An arginine on the target, with a long flexible stem and a positively charged tip, sits amid a mostly helical site of greasy and charged side chains. The target is a DUF982 domain-containing protein from Phyllobacterium, possibly just one domain of it, and the binder is a nanobody. Nothing here was tested at the bench: structures and binding effects alike come from a model.

Target sequence: MRKYPFRSVTVATKEVGRYRTITSVEEAGEFLAHDWPAEKGRTHLKARIACLDVMEKAIGVSAAREAFIEAAKESDIYIQEER

Starting nanobody: QVQLQESGGGLVQPGGSLRLSCAASGSTSSIVAMGWYRQVPGKERELVATIYNDGDTSFADSARGRFTISRGNAKNTVYLQMNNLKPEDTAVYYCWSVNESNIDEKTWGQGTQVTVSS

Computed backbone of the complex, before any changes:
Amino acid sequence: MRKYPFRSVTVATKEVGRYRTITSVEEAGEFLAHDWPAEKGRTHLKARIACLDVMEKAIGVSAAREAFIEAAKESDIYIQEER
Amino acid sequence: QVQLQESGGGLVQPGGSLRLSCAASGSTSSIVAMGWYRQVPGKERELVATIYNDGDTSFADSARGRFTISRGNAKNTVYLQMNNLKPEDTAVYYCWSVNESNIDEKTWGQGTQVTVSS
Repeated sequence: MRKYPFRSVTVATKEVGRYRTITSVEEAGEFLAHDWPAEKGRTHLKARIACLDVMEKAIGVSAAREAFIEAAKESDIYIQEER
Repeated sequence: QVQLQESGGGLVQPGGSLRLSCAASGSTSSIVAMGWYRQVPGKERELVATIYNDGDTSFADSARGRFTISRGNAKNTVYLQMNNLKPEDTAVYYCWSVNESNIDEKTWGQGTQVTVSS
């Protein structure tokens, strides 16, 4: 079971036309670290740190979700999110 | 690796101010973020403030407006200026850093005690 679930965020992957739906902070952190399909920008770093801070229980899940969305938008891989 | 040394803790009256310092040594050129956590014994750590290598900062709600975080001239030292201190700010304050080479793990200092008491 993935830790710290959140309402989903869909992003592009390294394979053109393939998308991935992210549903937790743990999954977002793994995607940022291992599967990021674009150049890593300023907000990618901030999103990685936010995910780590949630895993240490220092901040809330919504902060990491918003940081992940911002990073996806900066890298132009953001597709949609569940409200 | 990176070593962190905090200083500046102590006893202060409510409404007072303290400035904490954190000096980083070792492999400091790859540090991408530094900041402060605090911990009251028996409670979970609380993020206080972060400063990124681009100069951006962020703060916990409890610290916003009262605390500032800044970097020294050589960028290996980080300062936490704490104003209008309250008894609930009493905690051990830990400096931390994140290196580009191992972003998954923070490096921690030994901590410095801040006590706000009459």

Numbering runs sequentially along each chain, not by an antibody scheme. The arginine is target Arg48, initially met by the nanobody's CDR3 loop. Every mutation is in the nanobody, and each round is built on, and compared with, the running best.

Round 1 makes Tyr52Phe and Ser58Asn in CDR2. Tyr52 rests against target Lys46 and Ile49, while Ser58 has no lasting contact. Predicted binding is essentially unchanged, so the starting design stays. Phe52 keeps the same neighbors and Asn58 finds none, suggesting that the tyrosine's hydroxyl is dispensable.

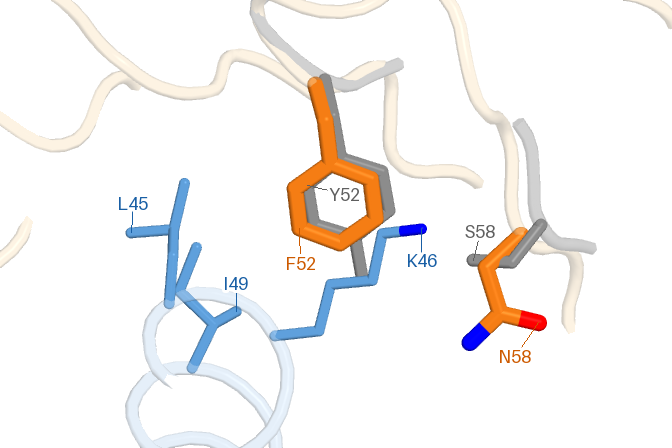
Tyr52Phe and Ser58Asn with target Leu45, Lys46 and Ile49; old side chains are gray, new ones orange and target residues blue. Only one of the repeated predictions is pictured each time, with dashes for its possible hydrogen bonds; the discussion ignores those that don't recur across predictions.

Round 2 pairs Asn53Tyr in CDR2 with Lys106Trp in CDR3. Asn53 grazes target Leu45, and Lys106 forms salt bridges to target Asp53 and Glu56. The calculation disfavors the pair, and it is dropped. No reliable pose emerges, so added bulk and lost charge remain only suspects.

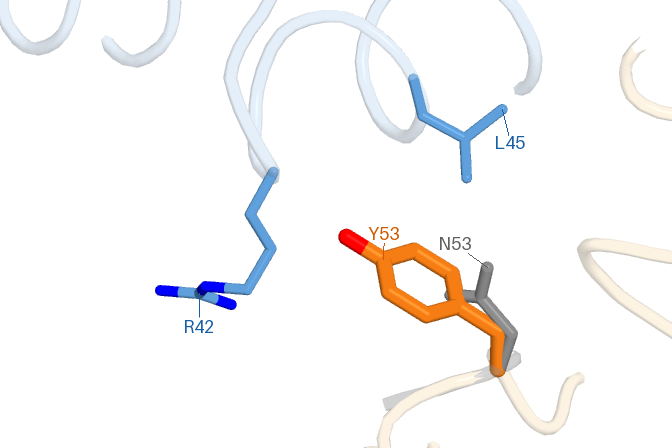
Asn53Tyr, overlaid on the earlier pose, near target Arg42 and Leu45.

In round 3, Asn53Ser alone alters that glancing contact with target Leu45. The prediction hardly moves, and Asn53 stays. Serine makes no persistent contact, so this position probably contributes little.

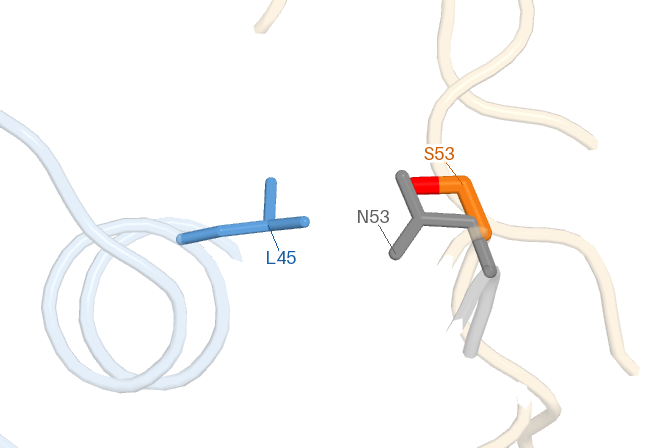
Asn53Ser beside target Leu45.

Round 4 brings Ile103Leu and Lys106Arg, both in CDR3. Ile103 lies against target Leu45 and Arg48, while Lys106 bridges to target Asp53 and Glu56. This variant is predicted to bind more tightly and becomes the running best. Leu103 keeps the same partners. Arg106 gives up the Glu56 bridge but holds Asp53 and leans on target Leu52, perhaps because arginine offers a broad packing surface along with its charge. In the framework, Tyr37 gains target Glu56 and Leu47 loses target Ile59. Neither mutation can be credited alone.

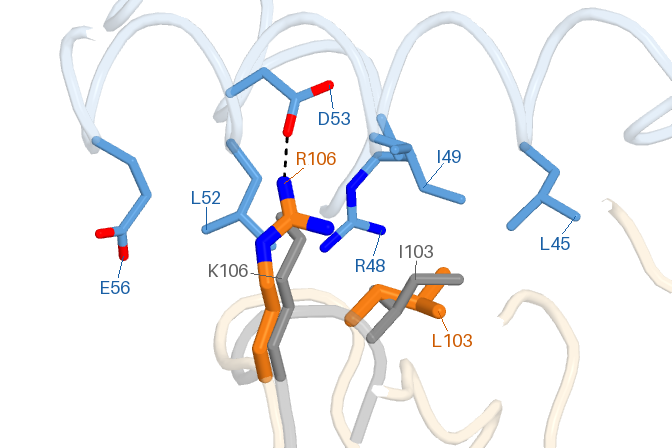
Lys106Arg and Ile103Leu among target Leu45, Arg48, Leu52, Asp53 and Glu56.

Round 5 tries Leu103Ile and Arg106Phe, changing the residues that meet target Leu45 and Arg48, and Leu52 and Asp53, respectively. The calculation is indifferent, and the running best stands. Ile103 now touches target Ala33, His34 and Arg48, Phe106 covers target Leu52 and Glu56, and nanobody Asp104 gains a hydrogen bond to His34. These contacts may offset the lost salt bridge.

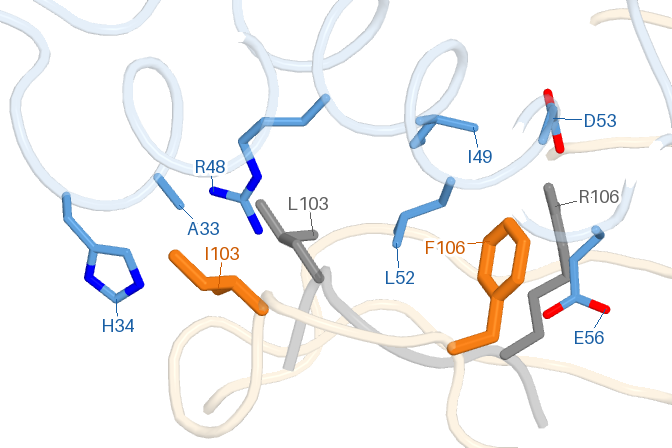
Leu103Ile and Arg106Phe with target Ala33, His34, Arg48, Leu52 and Glu56.

Round 6 combines Tyr52Trp, at the contact with target Lys46 and Ile49, and Asp104Gln, at a CDR3 salt bridge to target Arg48. Predicted binding is much weaker, and both are discarded. With no trustworthy pose, this round cannot separate the larger ring from the missing charge.

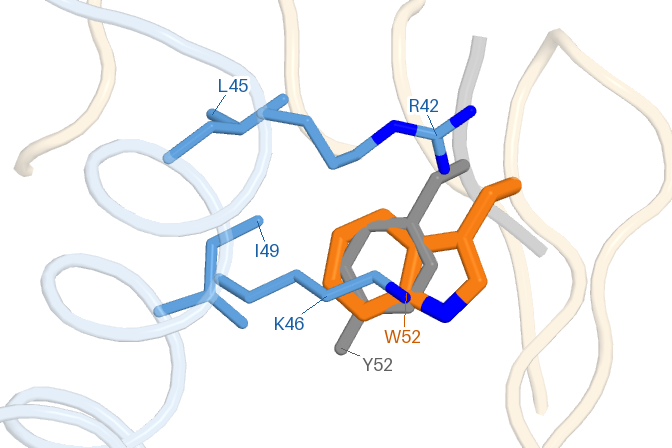
Tyr52Trp near target Arg42, Leu45, Lys46 and Ile49.

Asn53Met and Leu103Asp make up round 7. Asn53 only brushes target Leu45, whereas Leu103 packs against both Leu45 and Arg48. The variant comes out about level and is not kept. Met53 has no regular partner. Asp103 lies along Arg48, adding a salt bridge and a backbone hydrogen bond, but nanobody Asp104 loses its own bridge to that arginine. One acid seems simply to take over from the other.

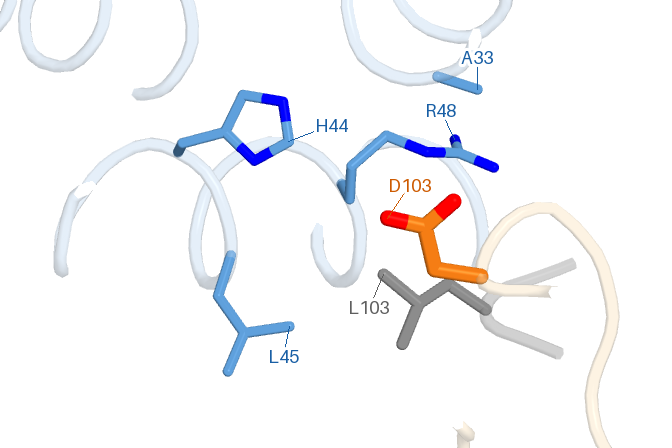
Leu103Asp with target Ala33, His44, Leu45 and Arg48.

Round 8 introduces Leu103Pro and Asp104Pro, where the leucine touches target Leu45 and Arg48 and the aspartate pairs with Arg48. The result is predicted to bind more weakly and is set aside. Pro103 falls out of contact, and Pro104 rests on target Arg48 and Leu52, which nanobody Arg106 no longer packs against. Nanobody Ser101 gains a backbone hydrogen bond to Arg48, apparently too little to repay the lost charge and a stiffened loop.

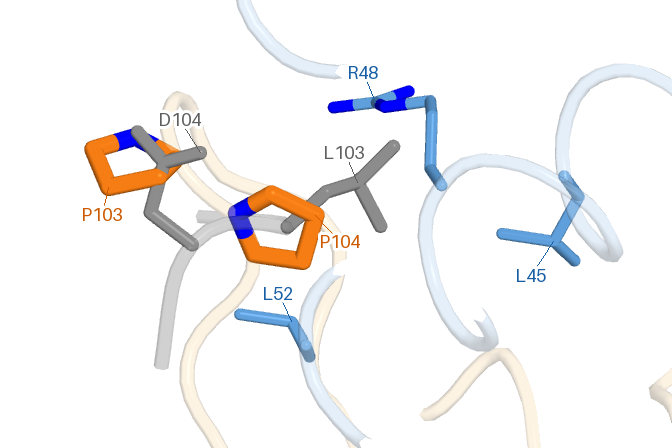
Asp104Pro and Leu103Pro beside target Leu45, Arg48 and Leu52.

Round 9 makes Tyr52Asp and Arg106Gln. Tyr52 covers target Lys46 and Ile49, and Arg106 engages target Leu52 and Asp53. The calculation strongly disfavors this combination, leaving the running best in place. The pose is too uncertain to read, though both mutations plausibly sacrifice packing surface.

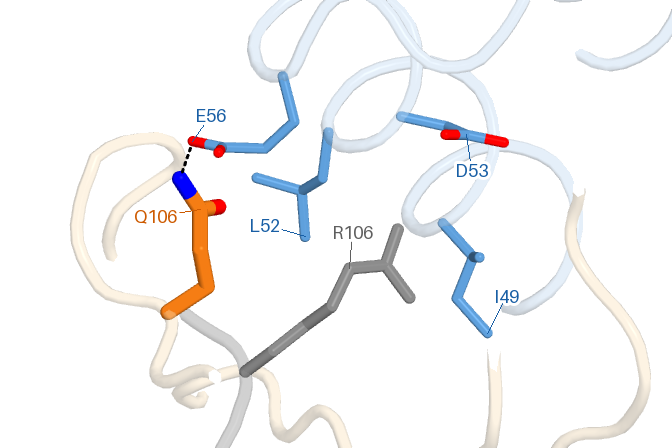
Arg106Gln near target Ile49, Leu52, Asp53 and Glu56.

Round 10 joins Asp54Ser in CDR2 to Val98Leu in CDR3. Asp54 forms a salt bridge with target Arg42, and Val98 scarcely reaches target Leu52. Tighter binding is predicted, and both mutations enter the running best. Ser54 only skims Arg42, while Leu98 settles against target Ile49 and Leu52, and nanobody Arg106 stops packing against the latter. Better coverage of this greasy patch may outweigh the salt bridge, although the mutations are not tested separately.

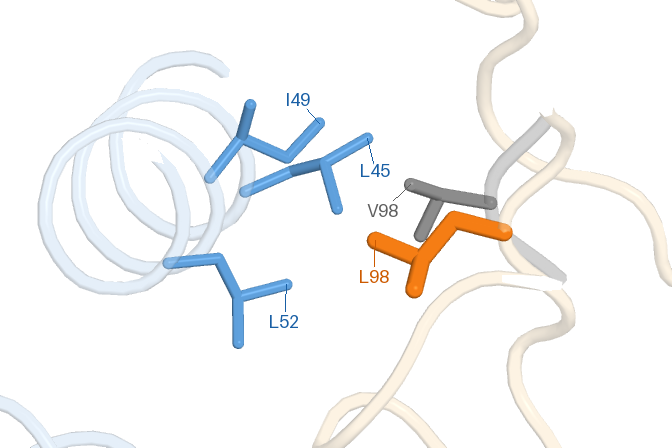
Val98Leu with target Leu45, Ile49 and Leu52.

Round 11 tests Tyr52Trp by itself, with the tyrosine now lying across target Leu45, Lys46 and Ile49. It is heavily disfavored by the calculation, and Tyr52 remains. Tryptophan touches the same residues, while nanobody Leu103 trades a backbone hydrogen bond to target Arg48 for contact with Leu45. These shifts hardly explain so large a penalty, but the wide, rigid ring may fit poorly.

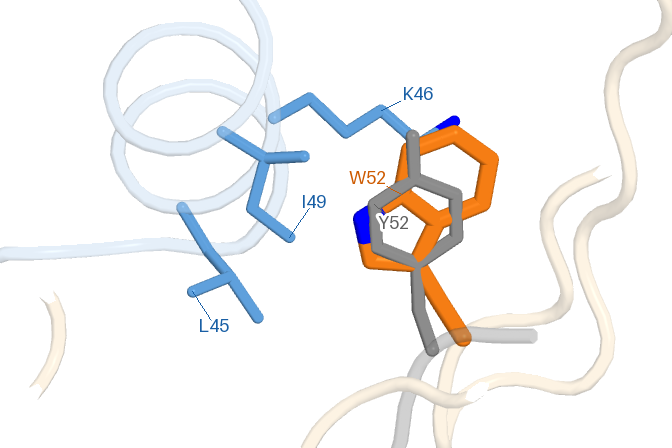
Tyr52Trp against target Leu45, Lys46 and Ile49.

In round 12, Asp56Tyr replaces a CDR2 acid that bridges to target Arg42 and Lys46 and also packs against the lysine. Predicted binding weakens, so Asp56 is retained. Tyr56 makes no stable contact, and the likely cost is leaving those positive charges without their partner.

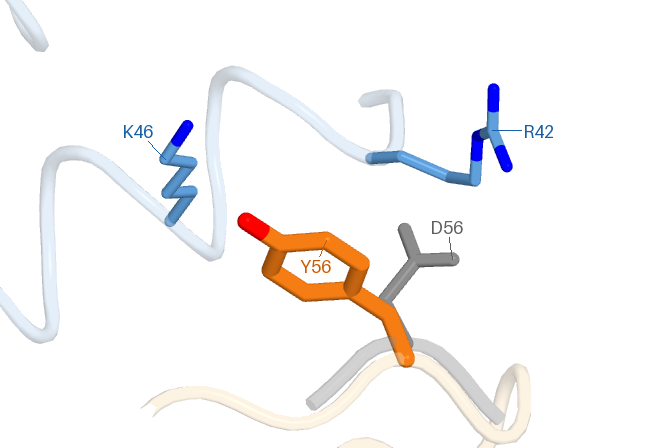
Asp56Tyr near target Arg42 and Lys46.

Round 13 applies Asp56Glu and Arg106Pro. Asp56 pairs with target Arg42 and Lys46, and Arg106 with target Asp53. The variant is predicted to bind far more weakly and is abandoned. No dependable pose is found. Proline removes a charge and constrains the backbone, so it is a natural suspect, but the longer acid cannot be cleared.

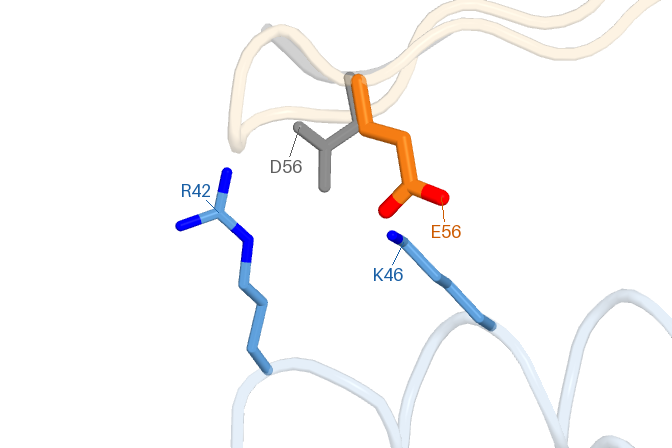
Asp56Glu, overlaid on the earlier pose, near target Arg42 and Lys46.

Round 14 makes the single mutation Leu103Gln. Leu103 at this point lies along target Arg48 and shares a backbone hydrogen bond with it. The calculation strongly favors glutamine, and this becomes the running best. Gln103 keeps both interactions. Elsewhere in the nanobody, Trp96 reaches target Ile49, Asp104 hydrogen-bonds to target His34, and Arg106 regains target Leu52. A long, neutral, polar side chain may suit the arginine's surroundings and let the loop seat better, though its own contacts do not explain the gain.

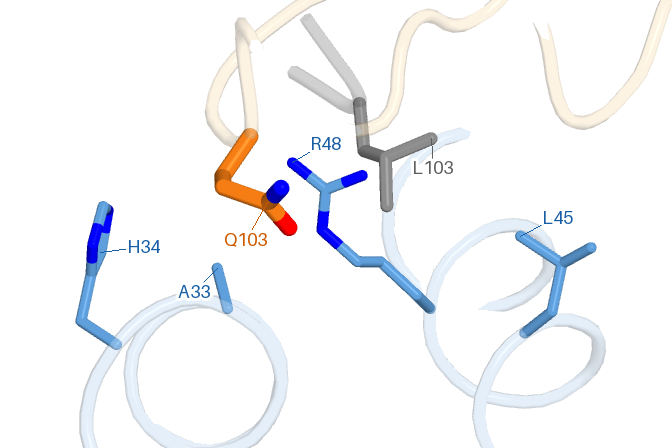
Leu103Gln with target Ala33, His34, Leu45 and Arg48.

Round 15 tries Tyr52Arg and Ser54His. Tyr52 spans target Leu45, Lys46 and Ile49, while Ser54 has no consistent partner. Predicted binding stays about the same, and neither is adopted. Arg52 covers the same residues, probably using its flexible stem, and His54 meets target Arg42. However, nanobody Asp56 loses target Lys46 and Leu98 loses target Ile49, so gains and losses may cancel.

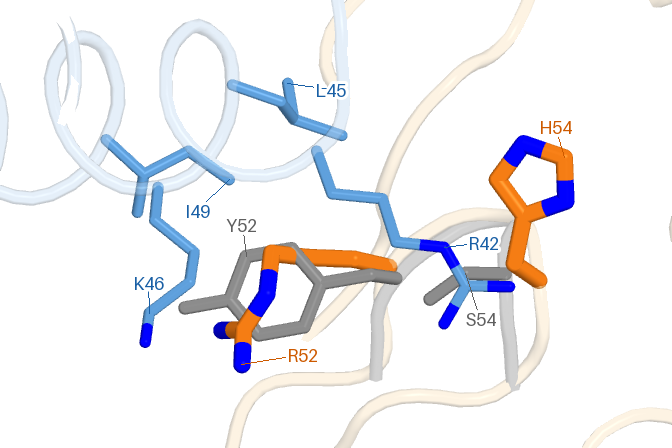
Tyr52Arg and Ser54His with target Arg42, Leu45, Lys46 and Ile49.

Round 16 pairs Asn99Asp with Arg106Gln in CDR3. Asn99 lightly touches target Arg48, and Arg106 holds target Leu52 and Asp53. Much weaker binding is predicted, so the running best is unchanged. Again there is no credible pose. Gln106 also features in round 9, which casts suspicion on it without isolating it.

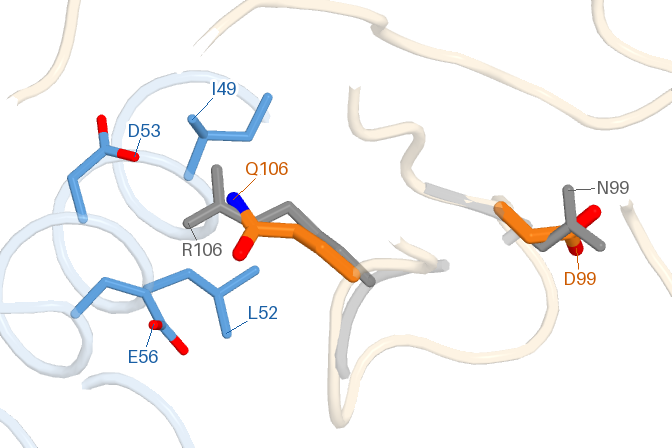
Arg106Gln and Asn99Asp with target Ile49, Leu52, Asp53 and Glu56.

The overall best is the round 14 design, carrying Asp54Ser, Val98Leu, Ile103Gln and Lys106Arg relative to the start. It has a confidently modelled interface and is predicted to bind far more tightly than the starting nanobody.

Final nanobody: QVQLQESGGGLVQPGGSLRLSCAASGSTSSIVAMGWYRQVPGKERELVATIYNSGDTSFADSARGRFTISRGNAKNTVYLQMNNLKPEDTAVYYCWSLNESNQDERTWGQGTQVTVSS

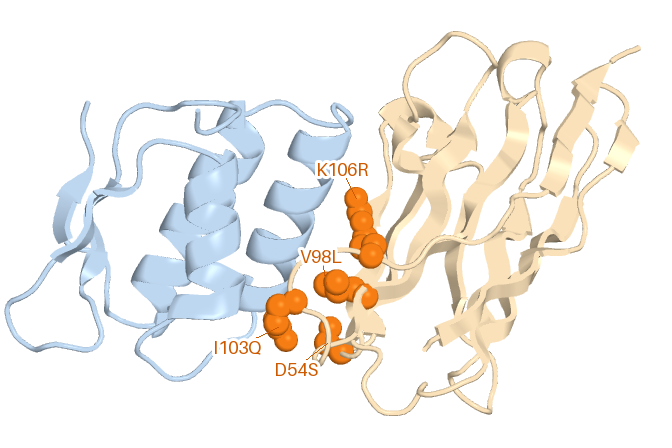
The final complex, with the target pale blue, the nanobody pale orange and side chains that differ from the start as orange spheres.

For this target, the predictions favor covering the greasy patch of Leu45, Ile49 and Leu52 while pairing the charges around it. Nanobody Val32, Tyr52, Trp96 and Leu98 supply the cover. Position 52 accepts tyrosine and, in paired mutations, phenylalanine or arginine. Beside target Arg48, glutamine at nanobody position 103 is the clearest single gain, with neighboring Asp104 reaching target His34.

On the basic side, the predictions favor nanobody Asp56 facing target Lys46, whereas an acid at position 54 appears optional. On the acidic side, nanobody Arg106 both pairs with target Asp53 and packs against Leu52, although phenylalanine holds level in one combination. The framework contributes too, with Tyr37 hydrogen-bonding to target Asp53 and Glu44 bridging to target Lys57.

The calculation argues most directly against tryptophan at nanobody position 52 and tyrosine at 56. Prolines at 103, 104 or 106, aspartate at 52, and glutamine or tryptophan at 106 also merit caution, though each is disfavored only in combination with another mutation.